Side-chain requirements of a minibinder against a bacterial M67 family peptidase

A surface that mixes charged and nonpolar groups poses a difficult chemical problem, because a binder must cover the nonpolar parts without stripping water from charges that it cannot pair. The site considered here, on a bacterial M67 family peptidase, was of this kind, with acidic and basic side chains lying among prolines and aromatic rings.

The target sequence, possibly one domain of the protein, was: MLRMTRELYDELTAHARTAYPRECCGVLVGTASEVKVVERVVRTENRNTERAGDRYEISPADLNRIDKEARAEGLDVLGFYHSHPDHADRPSRFDRERGQPWYSYLIVSVRGGRVESARSWCFEEPDEPFAEEALEIA

The starting design, a helical minibinder of 75 residues, was: SEMTEEEKIEQEFRQQVQRLYNKKKRLHKVLKMLKSDSDRDRELRKQQRQFIKEIPDDLEEAEREFERKMREARQ

Predicted structure:
């Protein structure tokens, strides 16, 4: 289960609307026990126009900086979010091929500049498809 | 009965140790699943190894913070 406040959800969906029609991305930071509780949303620059074949990319430098800042607060990287402009909130085959196990992948569908829906996805084993992860917004 | 300030600080420290232990287990699981010789998997393995390597430093920081808070609570 991935849990976040309404305020944090509104922050990441605002990012998705503002970036439309481009894909946006960012990092989910918080605590993980039996439940992943998001405590911080970190917007990142999407480099998709600079790299052929990738829809979105978070640079290793950005991820390392975000991880270091999270650790200083006793938090962890829980996963990532990105938007699908004019497409569903479901992972593509390409998304699955680039995914890492355990991390949450929150996908936000934006159609015509409006957030349509969002779903969270994860997998545990390399031969498993993405499975929908429960998303709770409080 | 309410916890003392010292007991709260001790609980926070134990929670940080448990968090770091659980993180180590997760990172080793991720590392084990990144098996190919692709450039992507090599880069991800390098990143995961760096995160694992940093866990002892994080534990030392949690220990320093625990000692600092305990000193303050005992004043």
């Amino acid at each position: 289960m991935l849990r976040m406040t309404r305020e944090l959800y509104d922050e990441l969906t605002a990012h998705a609307r503002t970036a439309y029609p481009r894909e946006c991305c960012g990092v989910l930071v918080g605590t993980a026990s039996e439940v992943k509780v998001v405590e911080r949303v970190v917007r990142t620059e999407n480099r998709n126009t600079e790299r052929a074949g990738d829809r979105y990319e978070i640079s290793p430098a950005d991820l390392n900086r975000i991880d270091k800042e999270a650790r200083a607060e006793g938090l962890d990287v829980l996963g990532f979010y990105h938007s699908h402009p004019d497409h569903a909130d479901r992972p593509s085959r390409f998304d699955r091929e680039r995914g890492q196990p355990w991390y949450s992948y929150l996908i936000v569908s934006v159609r015509g500049g409006r957030v349509e829906s969002a779903r969270s996805w994860c997998f545990e084993e390399p031969d498993e498809p993405f499975a929908e992860e429960a998303l709770e917004i409080a | 009965s309410e916890m003392t300030e010292e007991e709260k600080i001790e609980q926070e420290f134990r929670q940080q140790v448990q968090r770091l232990y659980n993180k180590k287990k997760r990172l080793h699981k991720v590392l084990k699943m990144l098996k190919s010789d692709s450039d992507r998997d090599r880069e991800l393995r390098k990143q995961q190894r760096q995160f694992i390597k940093e866990i002892p430093d994080d534990l030392e920081e949690a220990e320093r913070e625990f000692e600092r808070k305990m000193r303050e609570a005992r004043q």

All structures and outcomes were computed rather than measured, the effect of each edit being inferred from the modelled interface. Each design was made from, and compared with, the best one so far, termed the reference. The initial reference was the starting design, which could not be placed on the target with confidence.

1. The first design carried tyrosine in place of Phe51, a residue of the binder's second helix whose contacts were unknown. It ranked about level with the reference and was not kept. Adding a hydroxyl to the ring left the binder's placement uncertain.

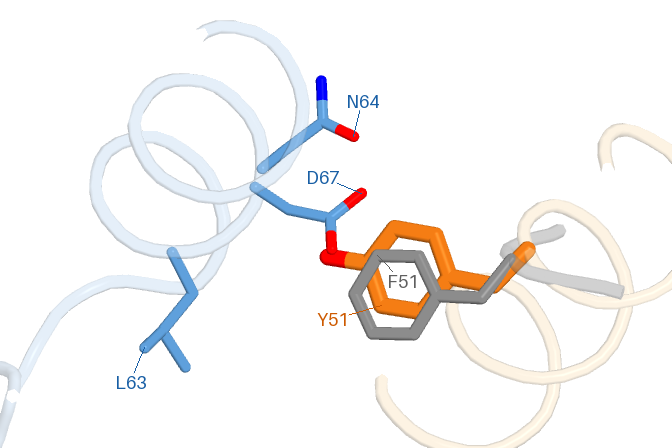
Tyrosine (orange) in place of binder Phe51 (gray), with target Leu63, Asn64 and Asp67 in blue. Each close-up shows one of several predicted models, with close polar atoms joined by dashes; the text goes by what most predictions agree on, which may be fewer bonds.

2. Alanine in place of Arg19 removed a long, basic side chain with no assignable partner from the binder's first helix. The design scored below the reference. Neither version had a reliable pose, so the loss could not be traced to a contact.

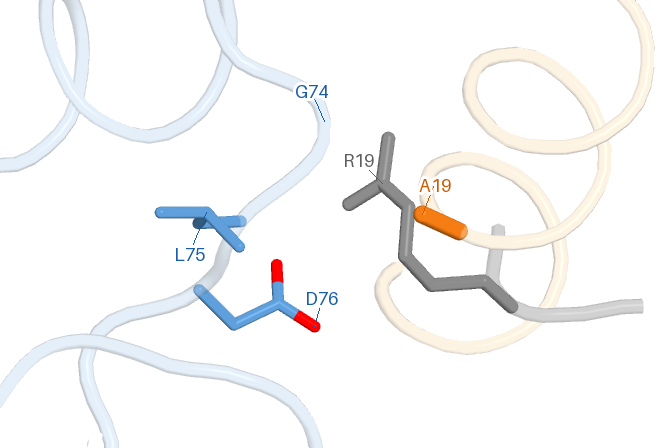
Alanine in place of binder Arg19, with target Gly74, Leu75 and Asp76.

3. In the binder's second helix, methionine in place of Gln48 exchanged an amide of unknown contacts for a flexible, nonpolar side chain. Predicted binding was essentially unchanged. The pose stayed unresolved, and the edit was dropped.

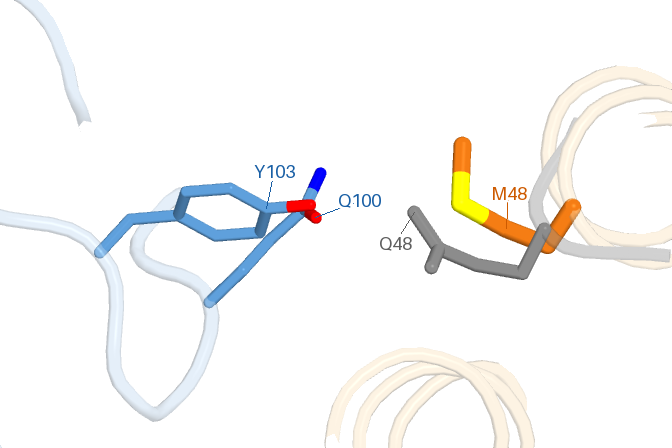
Methionine in place of binder Gln48, with target Gln100 and Tyr103.

4. Threonine in place of Arg26, whose partners were likewise undefined, put a short, branched residue in the binder's first helix. The result was a predicted loss. Threonine lacks the charge and reach of arginine and is less suited to helices, but no dependable complex was available to separate these explanations.

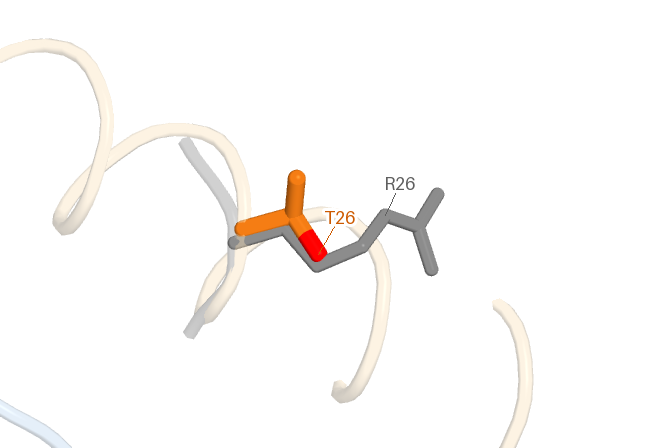
Threonine in place of binder Arg26, with the old binder laid onto the new pose and no target residue near enough to draw.

5. The next design had tyrosine in place of the binder's Arg19, which still had no established contacts. It ranked lower than the reference, again without a trustworthy pose. Since both a small and an aromatic replacement had lost ground, the arginine's charge may have mattered more than its bulk.

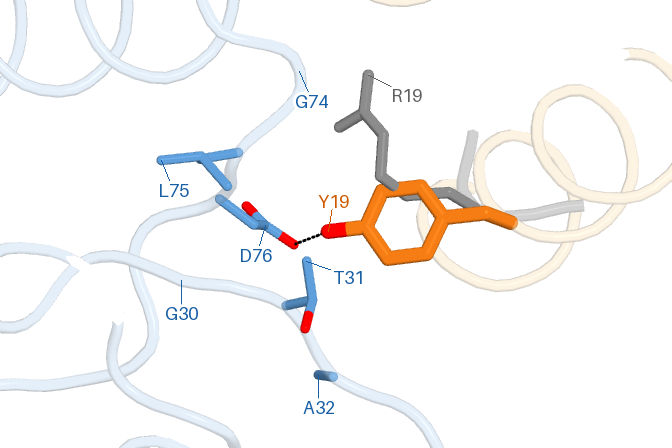
Tyrosine in place of binder Arg19, with target residues including Ala32, Leu75 and Asp76.

6. Isoleucine in place of Arg26 introduced a branched hydrocarbon where the binder's contacts remained unknown. The edit was predicted to weaken binding. The placement was still doubtful, but a larger, more hydrophobic residue than threonine evidently did not compensate for the arginine either.

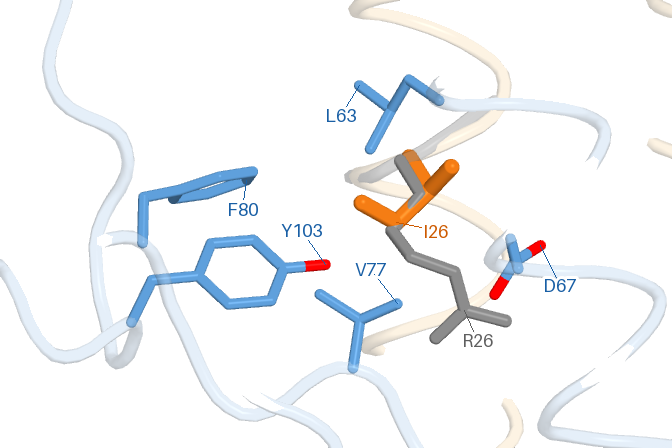
Isoleucine in place of binder Arg26, with the old binder laid onto the new pose near target Leu63, Asp67, Val77, Phe80 and Tyr103.

7. Phenylalanine in place of Leu44 enlarged a nonpolar residue of the binder's second helix that had no assigned partner. The two designs scored about alike, and leucine was retained. The ring did not settle the binder's position.

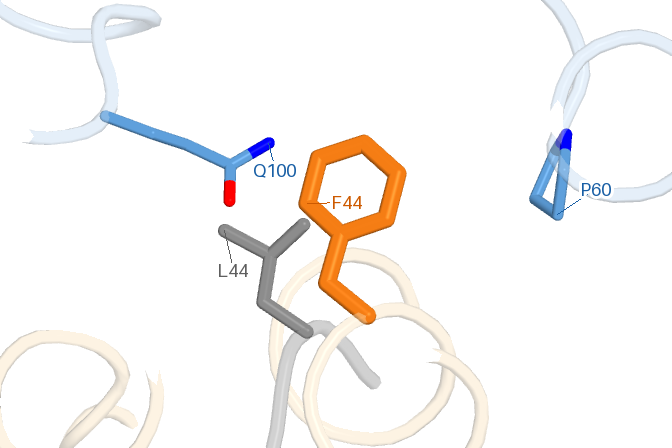
Phenylalanine in place of binder Leu44, with target Pro60 and Gln100.

8. Two edits were combined, methionine in place of Arg26 and threonine in place of Leu44, both at binder positions of undetermined contact. This design ranked below the reference and gave no reliable pose. Neither edit could be blamed alone, although every design lacking Arg26 had now fared worse.

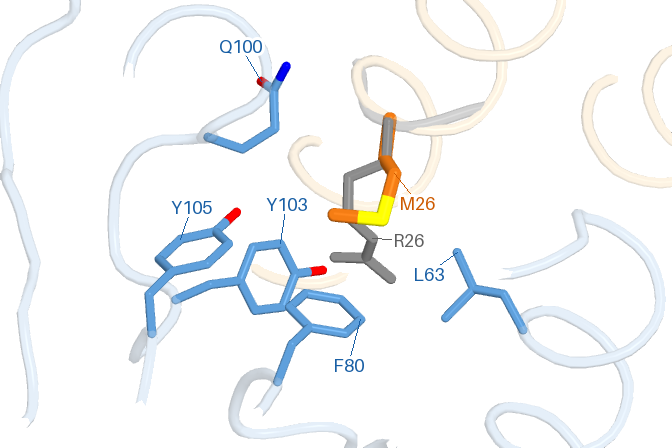
Methionine in place of binder Arg26, with the old binder laid onto the new pose near target Leu63, Phe80, Gln100, Tyr103 and Tyr105.

9. Glutamate was put in place of both Leu27 and Gln47, one in each of the binder's first two helices and neither with known partners. A predicted loss followed. Removing a leucine might have disturbed packing between the helices, or the added negative charge might have been unfavorable, but the uncertain pose established neither.

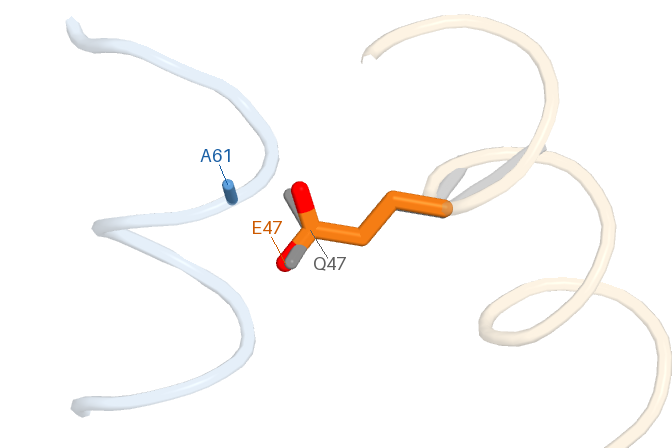
Glutamate in place of binder Gln47, with the old binder laid onto the new pose near target Ala61.

10. Tyrosine in place of Arg40, another residue without defined contacts, set an aromatic ring in the binder's second helix. The design scored above the starting design and became the reference. The binder now adopted a credible pose, with Tyr40 resting against target Glu57, Pro60 and Arg98. The ring probably suited the proline and the aliphatic stems of the two charged residues, whereas an arginine here would have faced repulsion from Arg98.

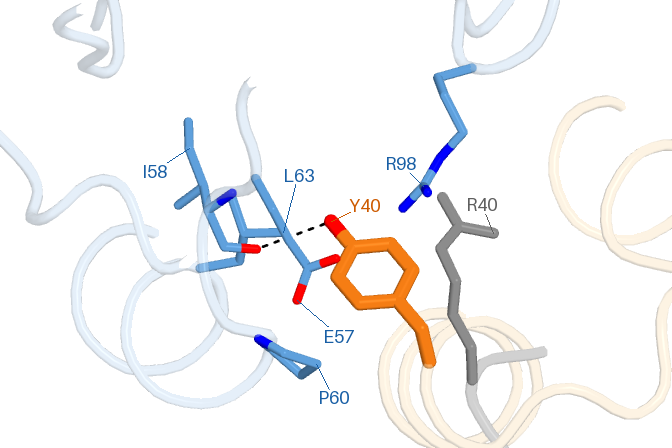
Tyrosine in place of binder Arg40, with the old binder laid onto the new pose near target Glu57, Ile58, Pro60, Leu63 and Arg98.

11. Valine was next put in place of Gln47, a residue of the binder's second helix that lay against target Pro60 and Asn64 and hydrogen-bonded to the Pro60 backbone. The edit was predicted to strengthen binding and was carried forward. Val47 kept both packing partners without the hydrogen bond. Elsewhere, binder Gln48 gained a hydrogen bond to target Gln100, and binder Phe51 reached target Leu63. A compact, nonpolar side chain may therefore have let the helix seat more closely.

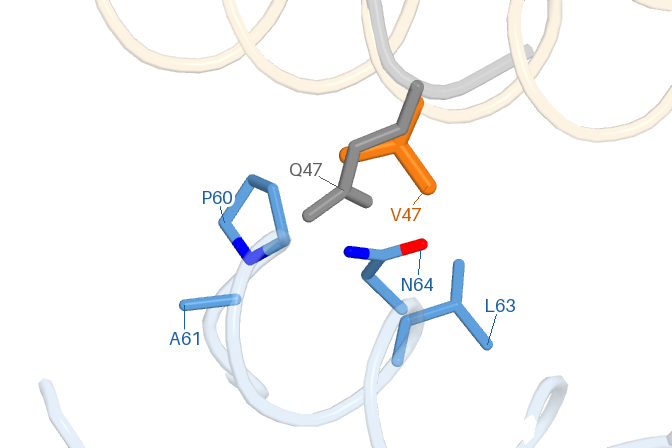
Valine in place of binder Gln47, with target Pro60, Ala61, Leu63 and Asn64.

12. Lysine in place of Tyr40 removed the binder's ring that contacted target Glu57, Pro60 and Arg98, along with a hydrogen bond to the backbone of target Ile58. The design ranked far lower, and tyrosine stayed. Lys40 made none of these contacts and brought a positive charge close to Arg98. With both lysine and arginine inferior to tyrosine, this position appeared to favor an uncharged residue able to pack and hydrogen-bond.

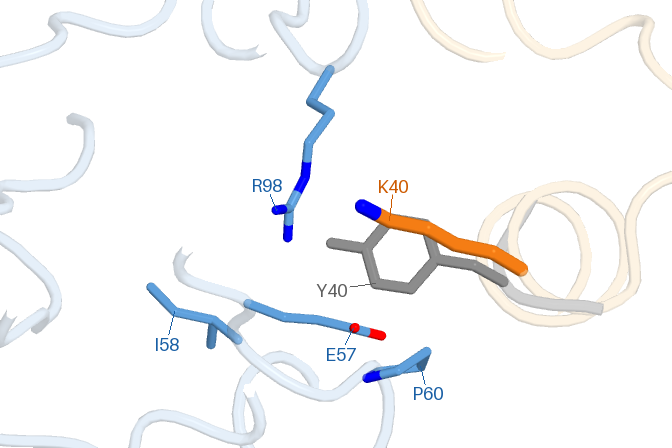
Lysine in place of binder Tyr40, with target Glu57, Ile58, Pro60 and Arg98.

13. Glutamine in place of Glu54 neutralized a residue of the binder's second helix that leaned on target Arg71 and formed a salt bridge with it, but also sat near the like charge of target Asp67. The ranking hardly moved, and the reference stood. Gln54 still lay against Arg71, now with a hydrogen bond. Relief of the repulsion plausibly offset the loss of the salt bridge.

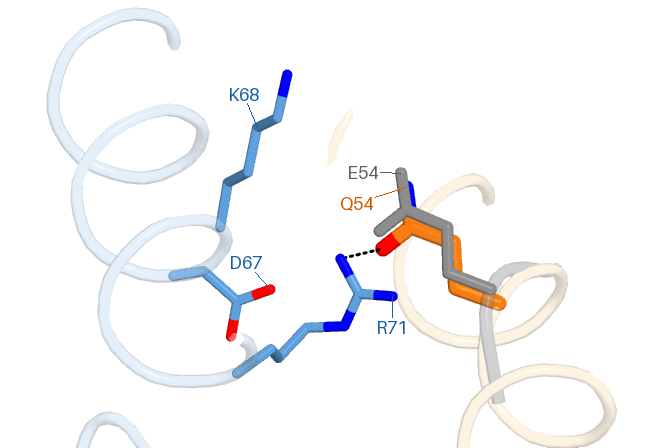
Glutamine in place of binder Glu54, with target Asp67, Lys68 and Arg71.

14. Lysine was put in place of the binder's Phe51, whose ring spanned target Leu63, Asn64 and Asp67. This gave a predicted gain and a new reference. Lys51 lay along Asp67 and formed a salt bridge with it, which may have outweighed the lost ring contacts. Binder Lys23 was also no longer close to the like charge of target Arg71, a possible second benefit, although binder Gln48 lost its hydrogen bond to target Gln100.

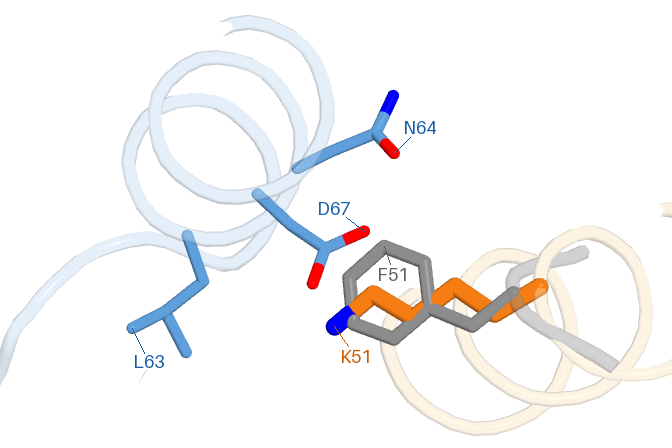
Lysine in place of binder Phe51, with target Leu63, Asn64 and Asp67.

15. The binder then received isoleucine in place of Gln48, which only grazed target Gln100, and phenylalanine in place of Lys51, which was paired with target Asp67. The design ranked higher, and both edits were kept. Phe51 again covered target Leu63, Asn64 and Asp67, while Ile48 had no persistent partner on the target. Binder Arg19 lost its packing and salt bridge with target Asp76, binder Asp58 lost its packing against target Arg71, and binder Lys23 again approached Arg71.

These contacts did not explain the gain. However, the new reference differed from design 11 only by Ile48 and had surpassed a design that itself outranked design 11, so isoleucine was the favorable change when position 51 was phenylalanine. It may have acted through packing within the binder. Its combination with Lys51 was not tested.

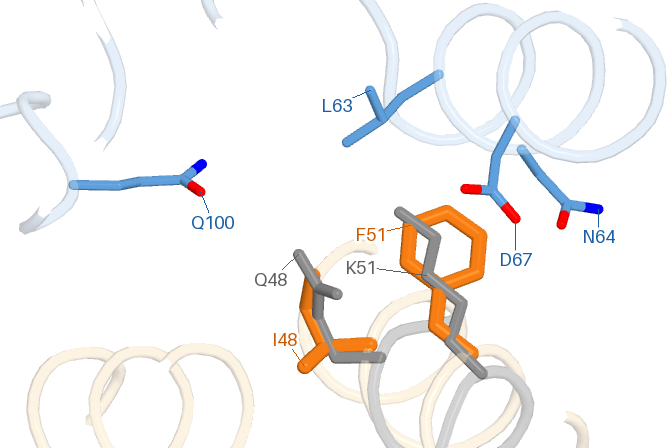
Isoleucine in place of binder Gln48 and phenylalanine in place of binder Lys51, with target Leu63, Asn64, Asp67 and Gln100.

16. Alanine in place of Glu60 shortened a residue of the binder's second helix that made no lasting contact with the target. The design scored about the same as the reference and was not adopted. Alanine also found no partner, suggesting that this position contributed little to the interface.

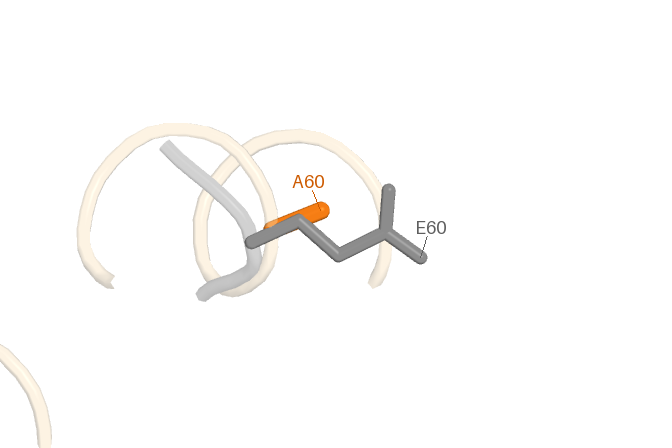
Alanine in place of binder Glu60, with no target residue near enough to draw.

17. Asparagine in place of Glu2 altered a loop residue near the binder's amino terminus that did not consistently touch the target. There was no appreciable predicted gain or loss, and glutamate was retained. Asn2 was similarly unengaged, which probably accounted for the result.

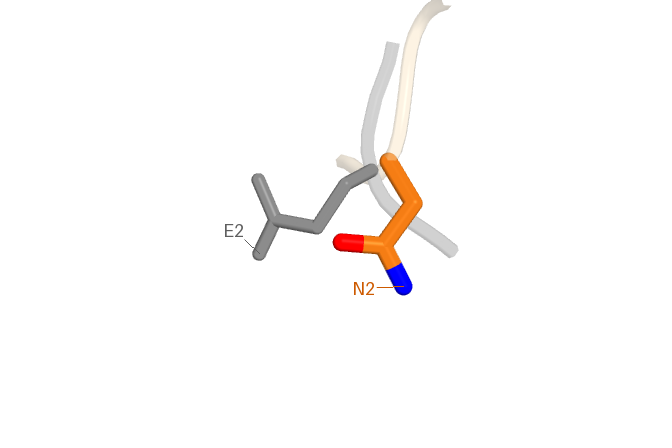
Asparagine in place of binder Glu2, with no target residue close enough to show.

The best design overall was design 15, which ranked far above the start and had a confidently predicted interface. It carried tyrosine in place of Arg40, valine in place of Gln47 and isoleucine in place of Gln48.

Its sequence was: SEMTEEEKIEQEFRQQVQRLYNKKKRLHKVLKMLKSDSDYDRELRKVIRQFIKEIPDDLEEAEREFERKMREARQ

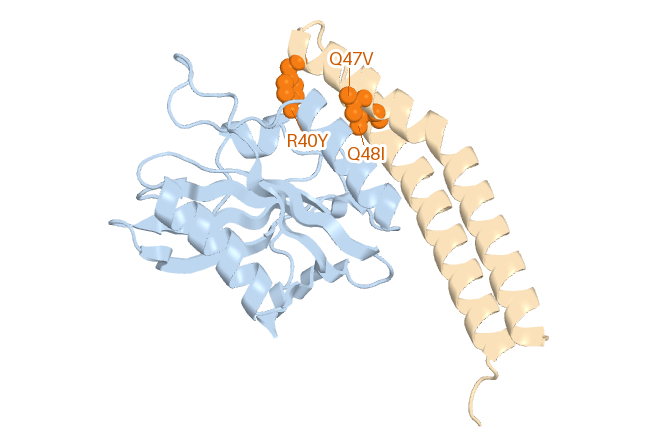
The whole final complex, with the target pale blue, the binder pale orange and the side chains that differ from the start as orange spheres.

Taken together, the predictions favored a binder whose second helix covered target Pro60, using Tyr40, Glu43, Leu44 and Val47. The clearest preference was at position 40, for an aromatic side chain that could also hydrogen-bond to the target backbone. Position 47 favored a compact, nonpolar residue, and position 48 favored isoleucine despite its lack of a stable contact, although methionine there had made no difference in the starting design. Position 51 accepted either a ring across the target helix or a lysine paired with target Asp67, with lysine ranking higher alongside Gln48. At position 54, an acid and an amide served about equally against target Arg71.

The modelled first helix supplied complementary charge and further packing. Binder Lys23 formed salt bridges with target Asp67 and Asp76, and binder Lys29 with target Glu125. Binder Arg26 paired with Asp76 while lying against target Trp102 and Tyr103, and binder Val30 and Met33 covered target Pro101. Of these binder residues, only Arg26 was varied. The predictions argued against replacing the binder's Arg19 or Arg26 and against introducing glutamates at positions 27 and 47 together, though that evidence came from designs of uncertain pose. Most strongly, they disfavored exchanging Tyr40 for a positive charge beside target Arg98.